Q: What is the starting design, and how does it sit? The target is the winged helix-turn-helix DNA-binding domain protein of HrcA repressor type from Haloarculaceae, and the binder is a nanobody, numbered sequentially.

Target: MSLSPHTVLVTLCDRYDATEEPVAPDTVADLCGESPADVIRVLRSLCGTEFVVETDDGYRPTITAREFLRLNVELEDVVAVDVVDG

Starting binder: QVQLQESGGGLVQAGGSLTLSCAVSGLTFSTTYLGWFRQAPGKEREFVAAINVRKGKTYYTDSVKGRFTISRDNAKNTVFLQMNSLKPEDTAVYYCAALARVPVDDDDYEFNKFYWGQGTQVTVSS

The two are predicted to dock like this:
């Protein structure tokens, strides 16, 4: 199964909501059941957006990310994910 | 190059109405949403409303539902925010935004990127 940016973002938001502290990529990987290398790649890509900020202590979601998830704003995943038969 | 120009902001009494406009240029078929965000002094920018460009589905933050309406000109890349029953807590700089898919290295993922206008001030006095 491929790791989606949405899954990483949901996991990050859930952890951040519980602790109110930036989250290490290894913690996200453990929670997703995915390899740290795959999670780090997705997190780095998300840092180029309004959804995730990298800090000295890890990654945190923005208010926008948390609101979009709460409202179920449909974000189209990458084209490669749509090509993969799920 | 994506450009967004807001207009229509101003000073209005509580209970009043304003219509914000945003002219968008330089967008491609990869634009997925047009929308509005706002930032009050000392606060982080927050989502207000969005419309899916292709499907027309709209989204609103809870504090504006029933009072604000996002709409789009059928023939143009122009988006509007009709703001009714304005409250002092609606006072903010309002930003037009476009959300577009951008390709990533090696074409494995497309991520969503925001493009922002310069903002227009809305001030609601009691």
């Amino acid at each position: 199964m491929s790791l989606s940016p949405h899954t990483v973002l949901v996991t990050l938001c859930d952890r951040y909501d519980a602790t109110e502290e930036p989250v290490a990529p290894d913690t996200v990987a453990d929670l997703c059941g995915e390899s740290p290398a795959d999670v780090i790649r997705v997190l780095r890509s998300l840092c180029g957006t309004e959804f995730v900020v990298e800090t000295d202590d890890g990654y945190r979601p923005t208010i926008t990310a948390r609101e979009f998830l709460r409202l179920n704003v449909e974000l189209e995943d990458v084209v490669a994910v749509d090509v993969v038969d799920g | 190059q994506v450009q967004l120009q807001e207009s229509g902001g101003g000073l209005v009494q509580a209970g009043g109405s304003l219509t914000l406009s945003c002219a968008v240029s330089g967008l491609t078929f990869s634009t997925t949403y047009l929308g509005w965000f706002r930032q009050a002094p000392g606060k982080e920018r927050e989502f207000v409303a969005a419309i899916n460009v292709r499907k027309g589905k709209t989204y609103y933050t809870d504090s504006v539902k029933g009072r604000f309406t996002i709409s789009r000109d059928n023939a143009k890349n122009t988006v509007f925010l009709q703001m009714n029953s304005l409250k002092p807590e609606d006072t903010a700089v309002y930003y037009c935004a476009a959300l577009a898919r951008v390709p990533v290295d090696d074409d494995d993922y497309e991520f969503n990127k925001f493009y922002w206008g310069q903002g227009t001030q809305v001030t609601v006095s009691s």

A: The structures are computed, and every effect on binding is a model's judgement of the interface rather than a measurement. The binder's framework residues Phe37 and Phe47 cover the target's helix around Phe68. CDR1 and CDR2 meet the target's Val73 and Glu74, while CDR3 reaches from Thr49 to Val81. Throughout, swapped residues are the binder's and their partners are the target's.

Q: The first step puts leucine in place of Tyr33, which touches Val73 and Glu74, and alanine in place of Tyr109, which touches Leu3, Val78 and Val81. What happens to complex formation?

A: It is predicted to be essentially unaffected, so the start remains the template, the design to beat. The pose shifts, bringing Leu33 to Phe68 and Val78, and Ala109 to Asp82. New contacts may offset lost ones.

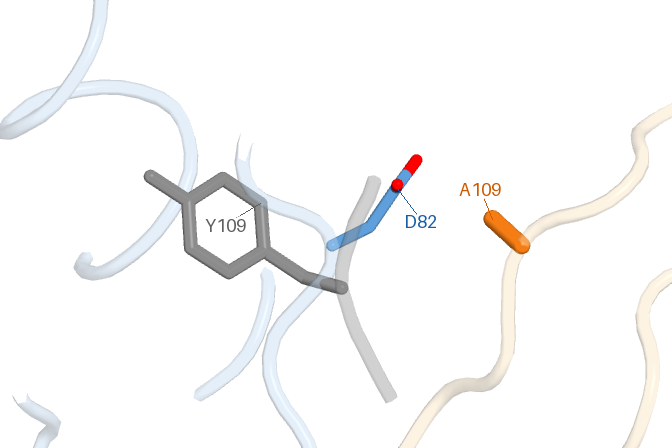
Alanine in place of Tyr109 near Asp82, with the old binder overlaid on the new pose (old side chain gray, new orange, target blue). Throughout, dashed lines are the polar contacts of just the one model drawn; some don't hold up in repeat predictions, and the text doesn't count them.

Q: Take arginine in place of Thr32, isoleucine in place of Leu99, leucine in place of Phe111 and glycine in place of Asn112. Phe111 rests on Pro5, Ser45 and Thr49; the others only graze the target. Would binding suffer?

A: No, it is predicted to improve, and this becomes the template. Arg32 forms a salt bridge with Asp77, Ile99 packs against Phe68 and Val78, Leu111 keeps Ser45 and Thr49, and Gly112 hydrogen-bonds to Val78, backbone to backbone. Charge pairing and closer fit may both help.

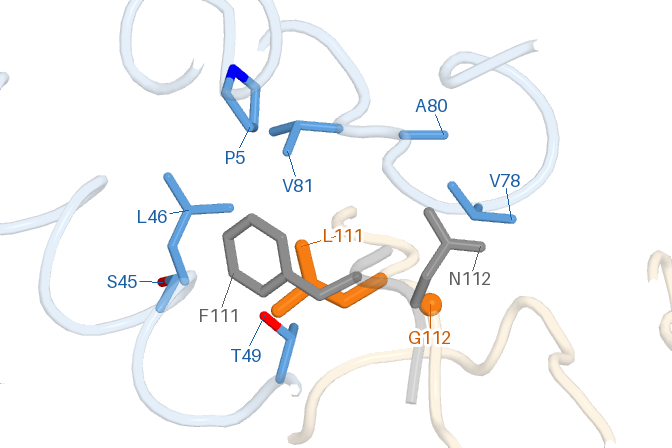
Leucine in place of Phe111 and glycine in place of Asn112, with Ser45, Thr49 and Val78.

Q: Consider lysine in place of Arg101, histidine in place of Asp108, valine in place of Glu110 and tyrosine in place of Phe114. Arg101 touches Asp77 and Ala80, Phe114 touches Glu50 and Phe51, and the others make glancing contact. Stronger or weaker?

A: Much weaker, by prediction. No reliable pose emerges, so contacts cannot explain the loss.

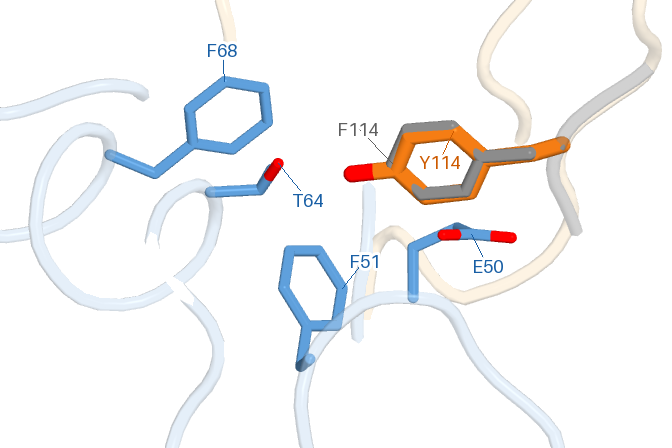
Tyrosine in place of Phe114, overlaid on the earlier pose near Glu50 and Phe51.

Q: What about proline in place of Tyr33, which contacts Val73, Glu74, Asp77 and Val78, with alanine in place of Gly112, the partner of Val78?

A: Complex formation is predicted to be strongly disfavoured, and the binder cannot be placed with confidence. Proline restricts the backbone and might distort CDR1, though alanine could contribute.

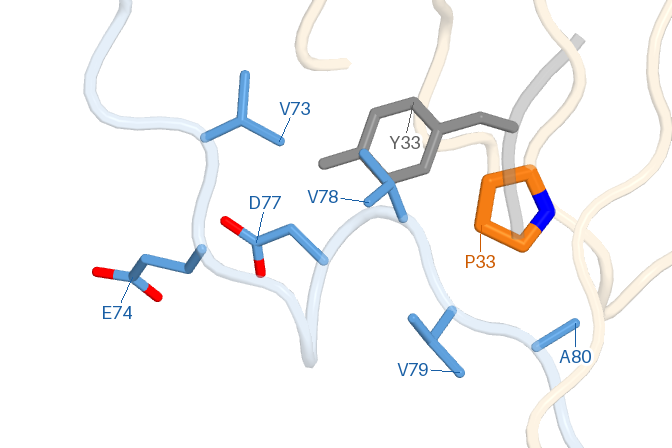
Proline in place of Tyr33, with Val73, Glu74 and Val78.

Q: With those same contacts at stake, would binding suffer with serine in place of both Tyr33 and Gly112?

A: No, it is expected to hold steady, and the template stays. Ser33 just brushes Asp77, while Ser112 meets Phe51 and hydrogen-bonds to Val79's backbone. Neither original residue seems indispensable.

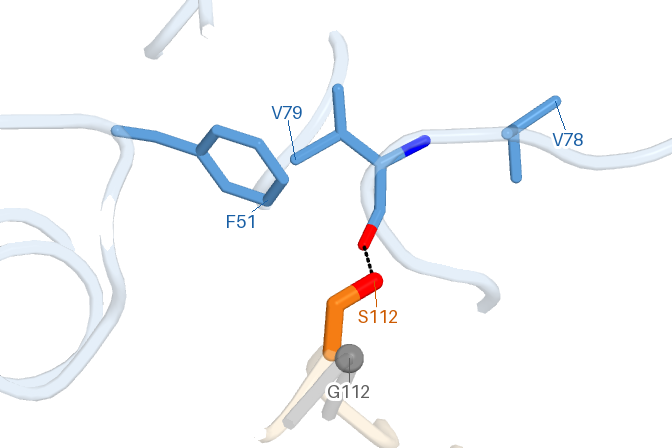
Serine in place of Gly112, with Phe51, Val78 and Val79.

Q: Is the binder stronger or weaker with tyrosine in place of both Asp108 and Glu110, which lie loosely near Asp82 and Ala80 respectively?

A: Stronger, in the prediction, and both swaps join the template. Tyr108 pairs its backbone with Asp82's. Tyr110 does likewise with Ala80, packs against Ala80 and Asp82, and hydrogen-bonds to Asp82. Strand-like pairing probably helps, as may removing negative charges near an aspartate.

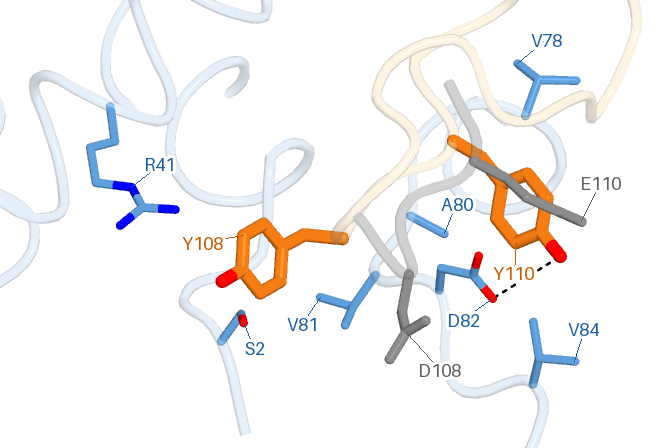
Tyrosine in place of Asp108 and Glu110, with Ala80, Val81 and Asp82.

Q: This step has serine in place of Phe29 and Asp107, neither in steady contact, and phenylalanine in place of Tyr109, now against Pro5, Val42 and Val81. How does complex formation respond?

A: It is predicted to be disfavoured. Phe109 keeps those partners and neither serine gains any, so contacts offer no explanation. Phe29 may support CDR1's fold.

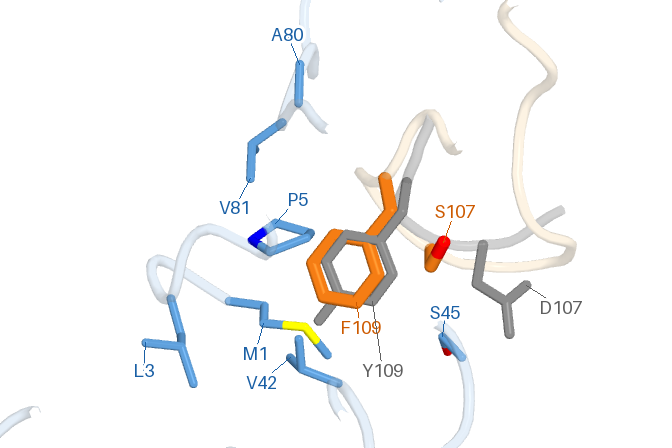
Phenylalanine in place of Tyr109 and serine in place of Asp107, with Pro5, Val42 and Val81.

Q: Would binding suffer with arginine in place of the non-contacting Pro103, glutamate in place of Tyr108, paired with Asp82, and valine in place of Phe114, against Glu50 and Phe51?

A: Yes, badly, according to the prediction. Arg103 finds no partner, Glu108 loses the backbone bond, and Val114 loses Phe51. Charge repulsion and reduced packing are both plausible causes.

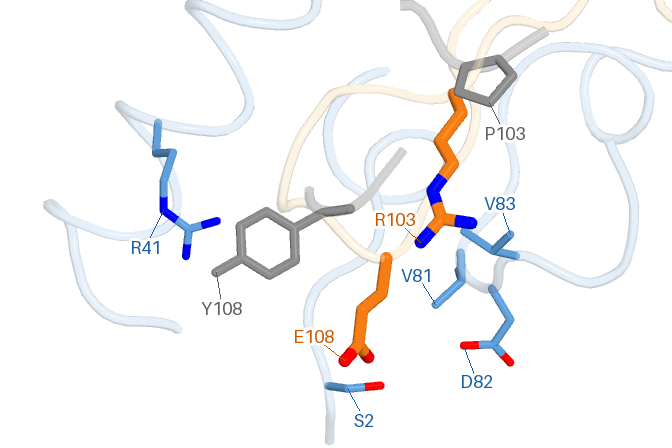
Glutamate in place of Tyr108 and arginine in place of Pro103, with Val81 and Asp82.

Q: Take leucine in place of Tyr109 and isoleucine in place of Phe114, the rings against Pro5, Val42 and Val81, and against Glu50 and Phe51. Stronger or weaker?

A: Far weaker, as modelled, with no trustworthy pose. Greasiness alone may not substitute for a ring at one or both sites.

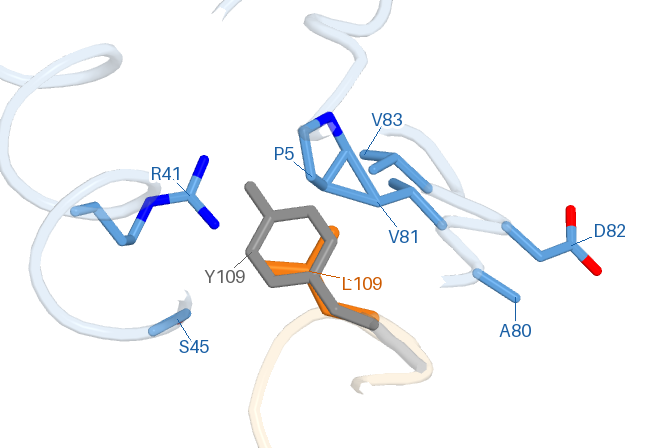
Leucine in place of Tyr109, with Pro5 and Val81.

Q: Consider leucine in place of Tyr59, methionine in place of Ile99, arginine in place of Pro103 and lysine in place of Tyr108. Tyr59 touches Val73, Ile99 touches Phe68 and Val78, Pro103 is free, and Tyr108 pairs with Asp82. What is the effect?

A: The complex is predicted to be much less favoured. Leu59 and Met99 keep their partners and Arg103 has none, but Lys108 loses the backbone bond. Both charges now lose it, which suggests more than repulsion, though Arg103 accompanies both.

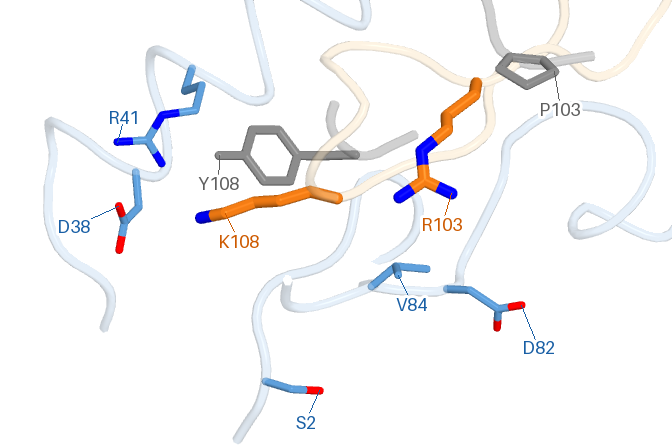
Lysine in place of Tyr108 and arginine in place of Pro103, with Asp82 and Val84.

Q: Would binding suffer with leucine in place of Tyr33, which contacts Val73, Glu74 and Val78, and tryptophan in place of Phe114, beside Glu50 and Phe51?

A: Yes, a large loss is predicted. Leu33 moves to Phe68 and Val78. Trp114 adds Thr49 and Phe68, but the binder's Trp116 loses its hydrogen bond to Glu50. The larger ring may crowd the site.

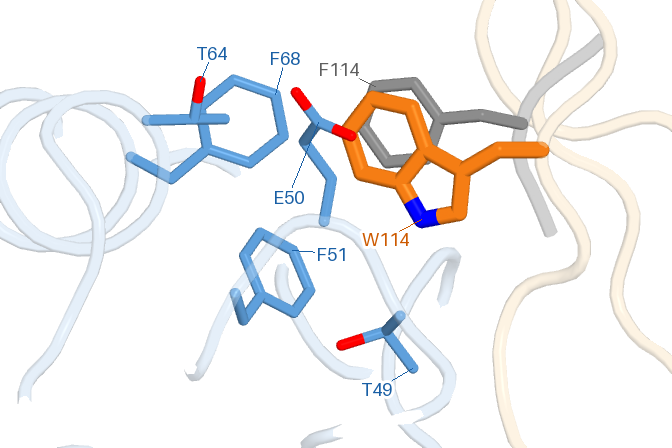
Tryptophan in place of Phe114, with Thr49, Glu50, Phe51 and Phe68.

Q: Next is phenylalanine in place of Tyr110, bonded to Ala80 and Asp82, and tyrosine in place of Leu111, against Pro5, Ser45, Leu46 and Thr49. Stronger or weaker?

A: Weaker, by prediction. Tyr111 keeps those partners, but Phe110 loses both hydrogen bonds. The missing hydroxyl may matter, as may extra bulk next door.

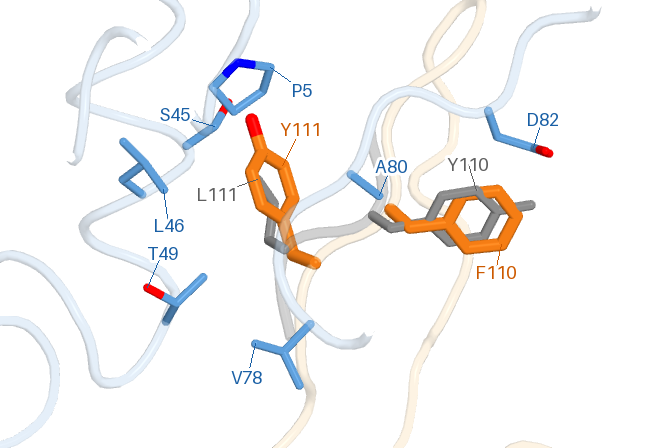
Tyrosine in place of Leu111 and phenylalanine in place of Tyr110, with Leu46, Thr49, Ala80 and Asp82.

Q: How does the complex fare with leucine in place of Arg32, salt-bridged to Asp77, and serine in place of Leu111, on that same patch around Leu46?

A: Its formation is predicted to be heavily disfavoured. Leu32 touches Asp77 but cannot pair with its charge, and Ser111 makes no lasting contact, probably being too small and polar.

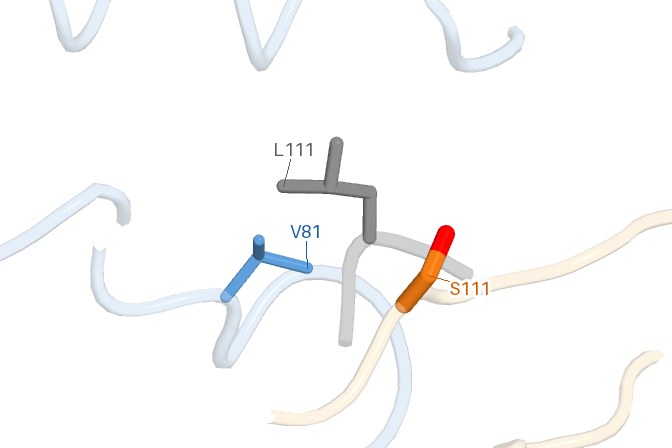
Serine in place of Leu111, with Val81 and the old binder overlaid on the new pose.

Q: Take methionine in place of Tyr33, proline in place of Ile99, tyrosine in place of the free Pro103 and leucine in place of Tyr108. At stake are Tyr33's contacts around Glu74, Ile99's with Phe68 and Val78, and Tyr108's with Asp82. Would binding suffer?

A: Yes, severely, in the prediction. The pose shifts: Met33 meets Asp77 and Val78, Pro99 leaves Phe68 for Val78 through Ala80, and Tyr103 and Leu108 have no steady partners. Moving prolines may reshape CDR3.

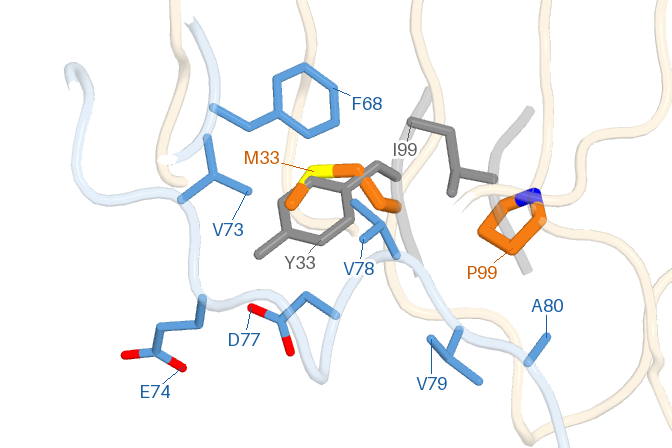
Methionine in place of Tyr33 and proline in place of Ile99, with Phe68, Asp77 and Val78.

Q: Is the binder stronger or weaker with glycine in place of Arg32, Asp77's partner, and valine in place of Tyr110, bonded to Ala80 and Asp82?

A: Predicted to be much weaker. Gly32 loses the salt bridge, and Val110 keeps the Ala80 backbone bond but not the hydrogen bond to Asp82. Both polar links may count.

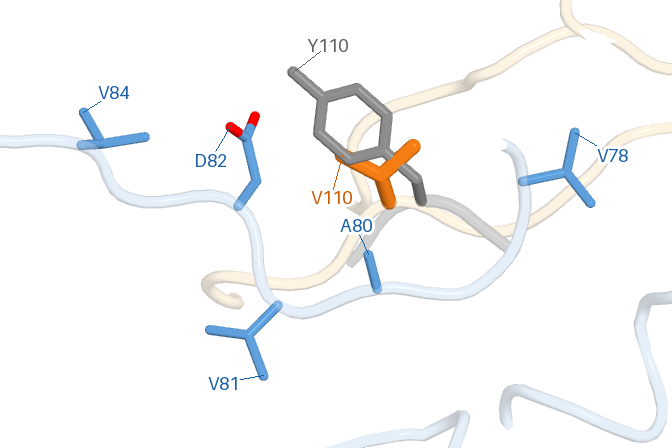
Valine in place of Tyr110, with Ala80 and Asp82.

Q: What follows from aspartate in place of Val104 and serine in place of Asp107, neither in steady contact, plus phenylalanine in place of Tyr109, against Pro5, Val42 and Val81?

A: Complex formation is predicted to be favoured, making this the template. Asp104 has no steady partner, Ser107 grazes Ser45, and Phe109 packs as before, so contacts leave the gain unexplained. The earlier step sharing Ser107 and Phe109 lost ground, suggesting that Ser29 hurts, Asp104 helps, or both.

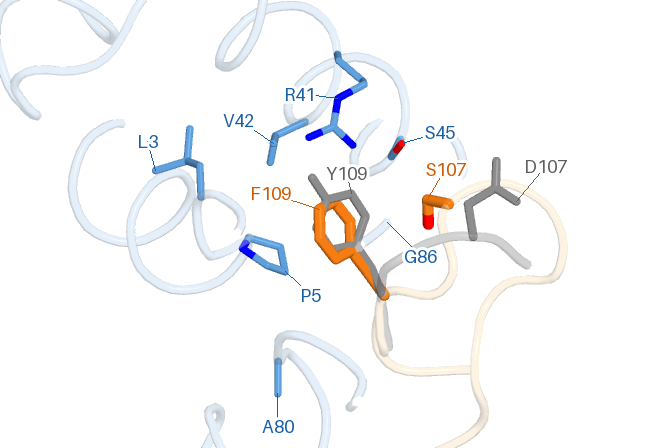
Phenylalanine in place of Tyr109 and serine in place of Asp107, with Pro5, Val42, Ser45 and Val81.

Q: Which design is best overall?

A: That last template, predicted to bind far better than the start, with a confidently modelled interface. It carries Arg32, Ile99, Asp104, Ser107, Tyr108, Phe109, Tyr110, Leu111 and Gly112.

Final binder: QVQLQESGGGLVQAGGSLTLSCAVSGLTFSTRYLGWFRQAPGKEREFVAAINVRKGKTYYTDSVKGRFTISRDNAKNTVFLQMNSLKPEDTAVYYCAAIARVPDDDSYFYLGKFYWGQGTQVTVSS

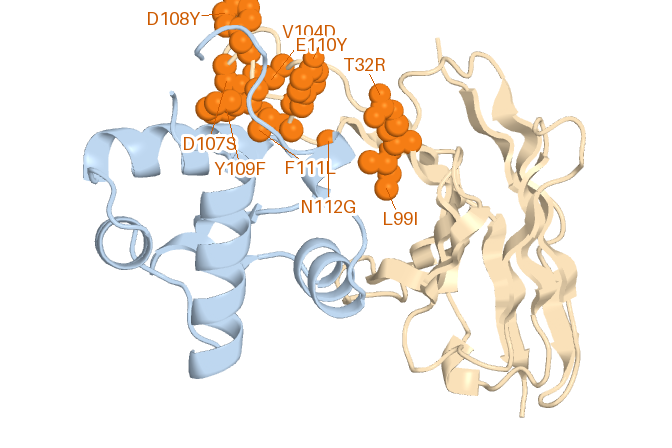
The whole final complex, target pale blue and binder pale orange, with side chains that differ from the start as orange spheres.

Q: What does this target want from a binder?

A: The predictions favour CDR3 backbone pairing along the target's Val78 to Asp82, with a small residue at binder position 112 and tyrosines at 108 and 110, the latter hydrogen-bonding to Asp82. They favour Arg32 opposite Asp77, and hydrophobic cover from Ile99 on Phe68 and Val78, a ring at 109 on Pro5, Val42 and Val81, Leu111 by Leu46, and Phe114 on Phe51. The binder's unchanged Phe37 and Phe47 also cover Phe68, while its Glu44, Lys55 and Asp62 pair with the target's Arg60, Glu74 and Arg70.

The predictions argue against new prolines at 33 or 99, a small polar residue at 111, and replacing Arg32, Tyr110, Phe114, or Pro103 together with Tyr108. Every step combines swaps, so no single residue's share is certain.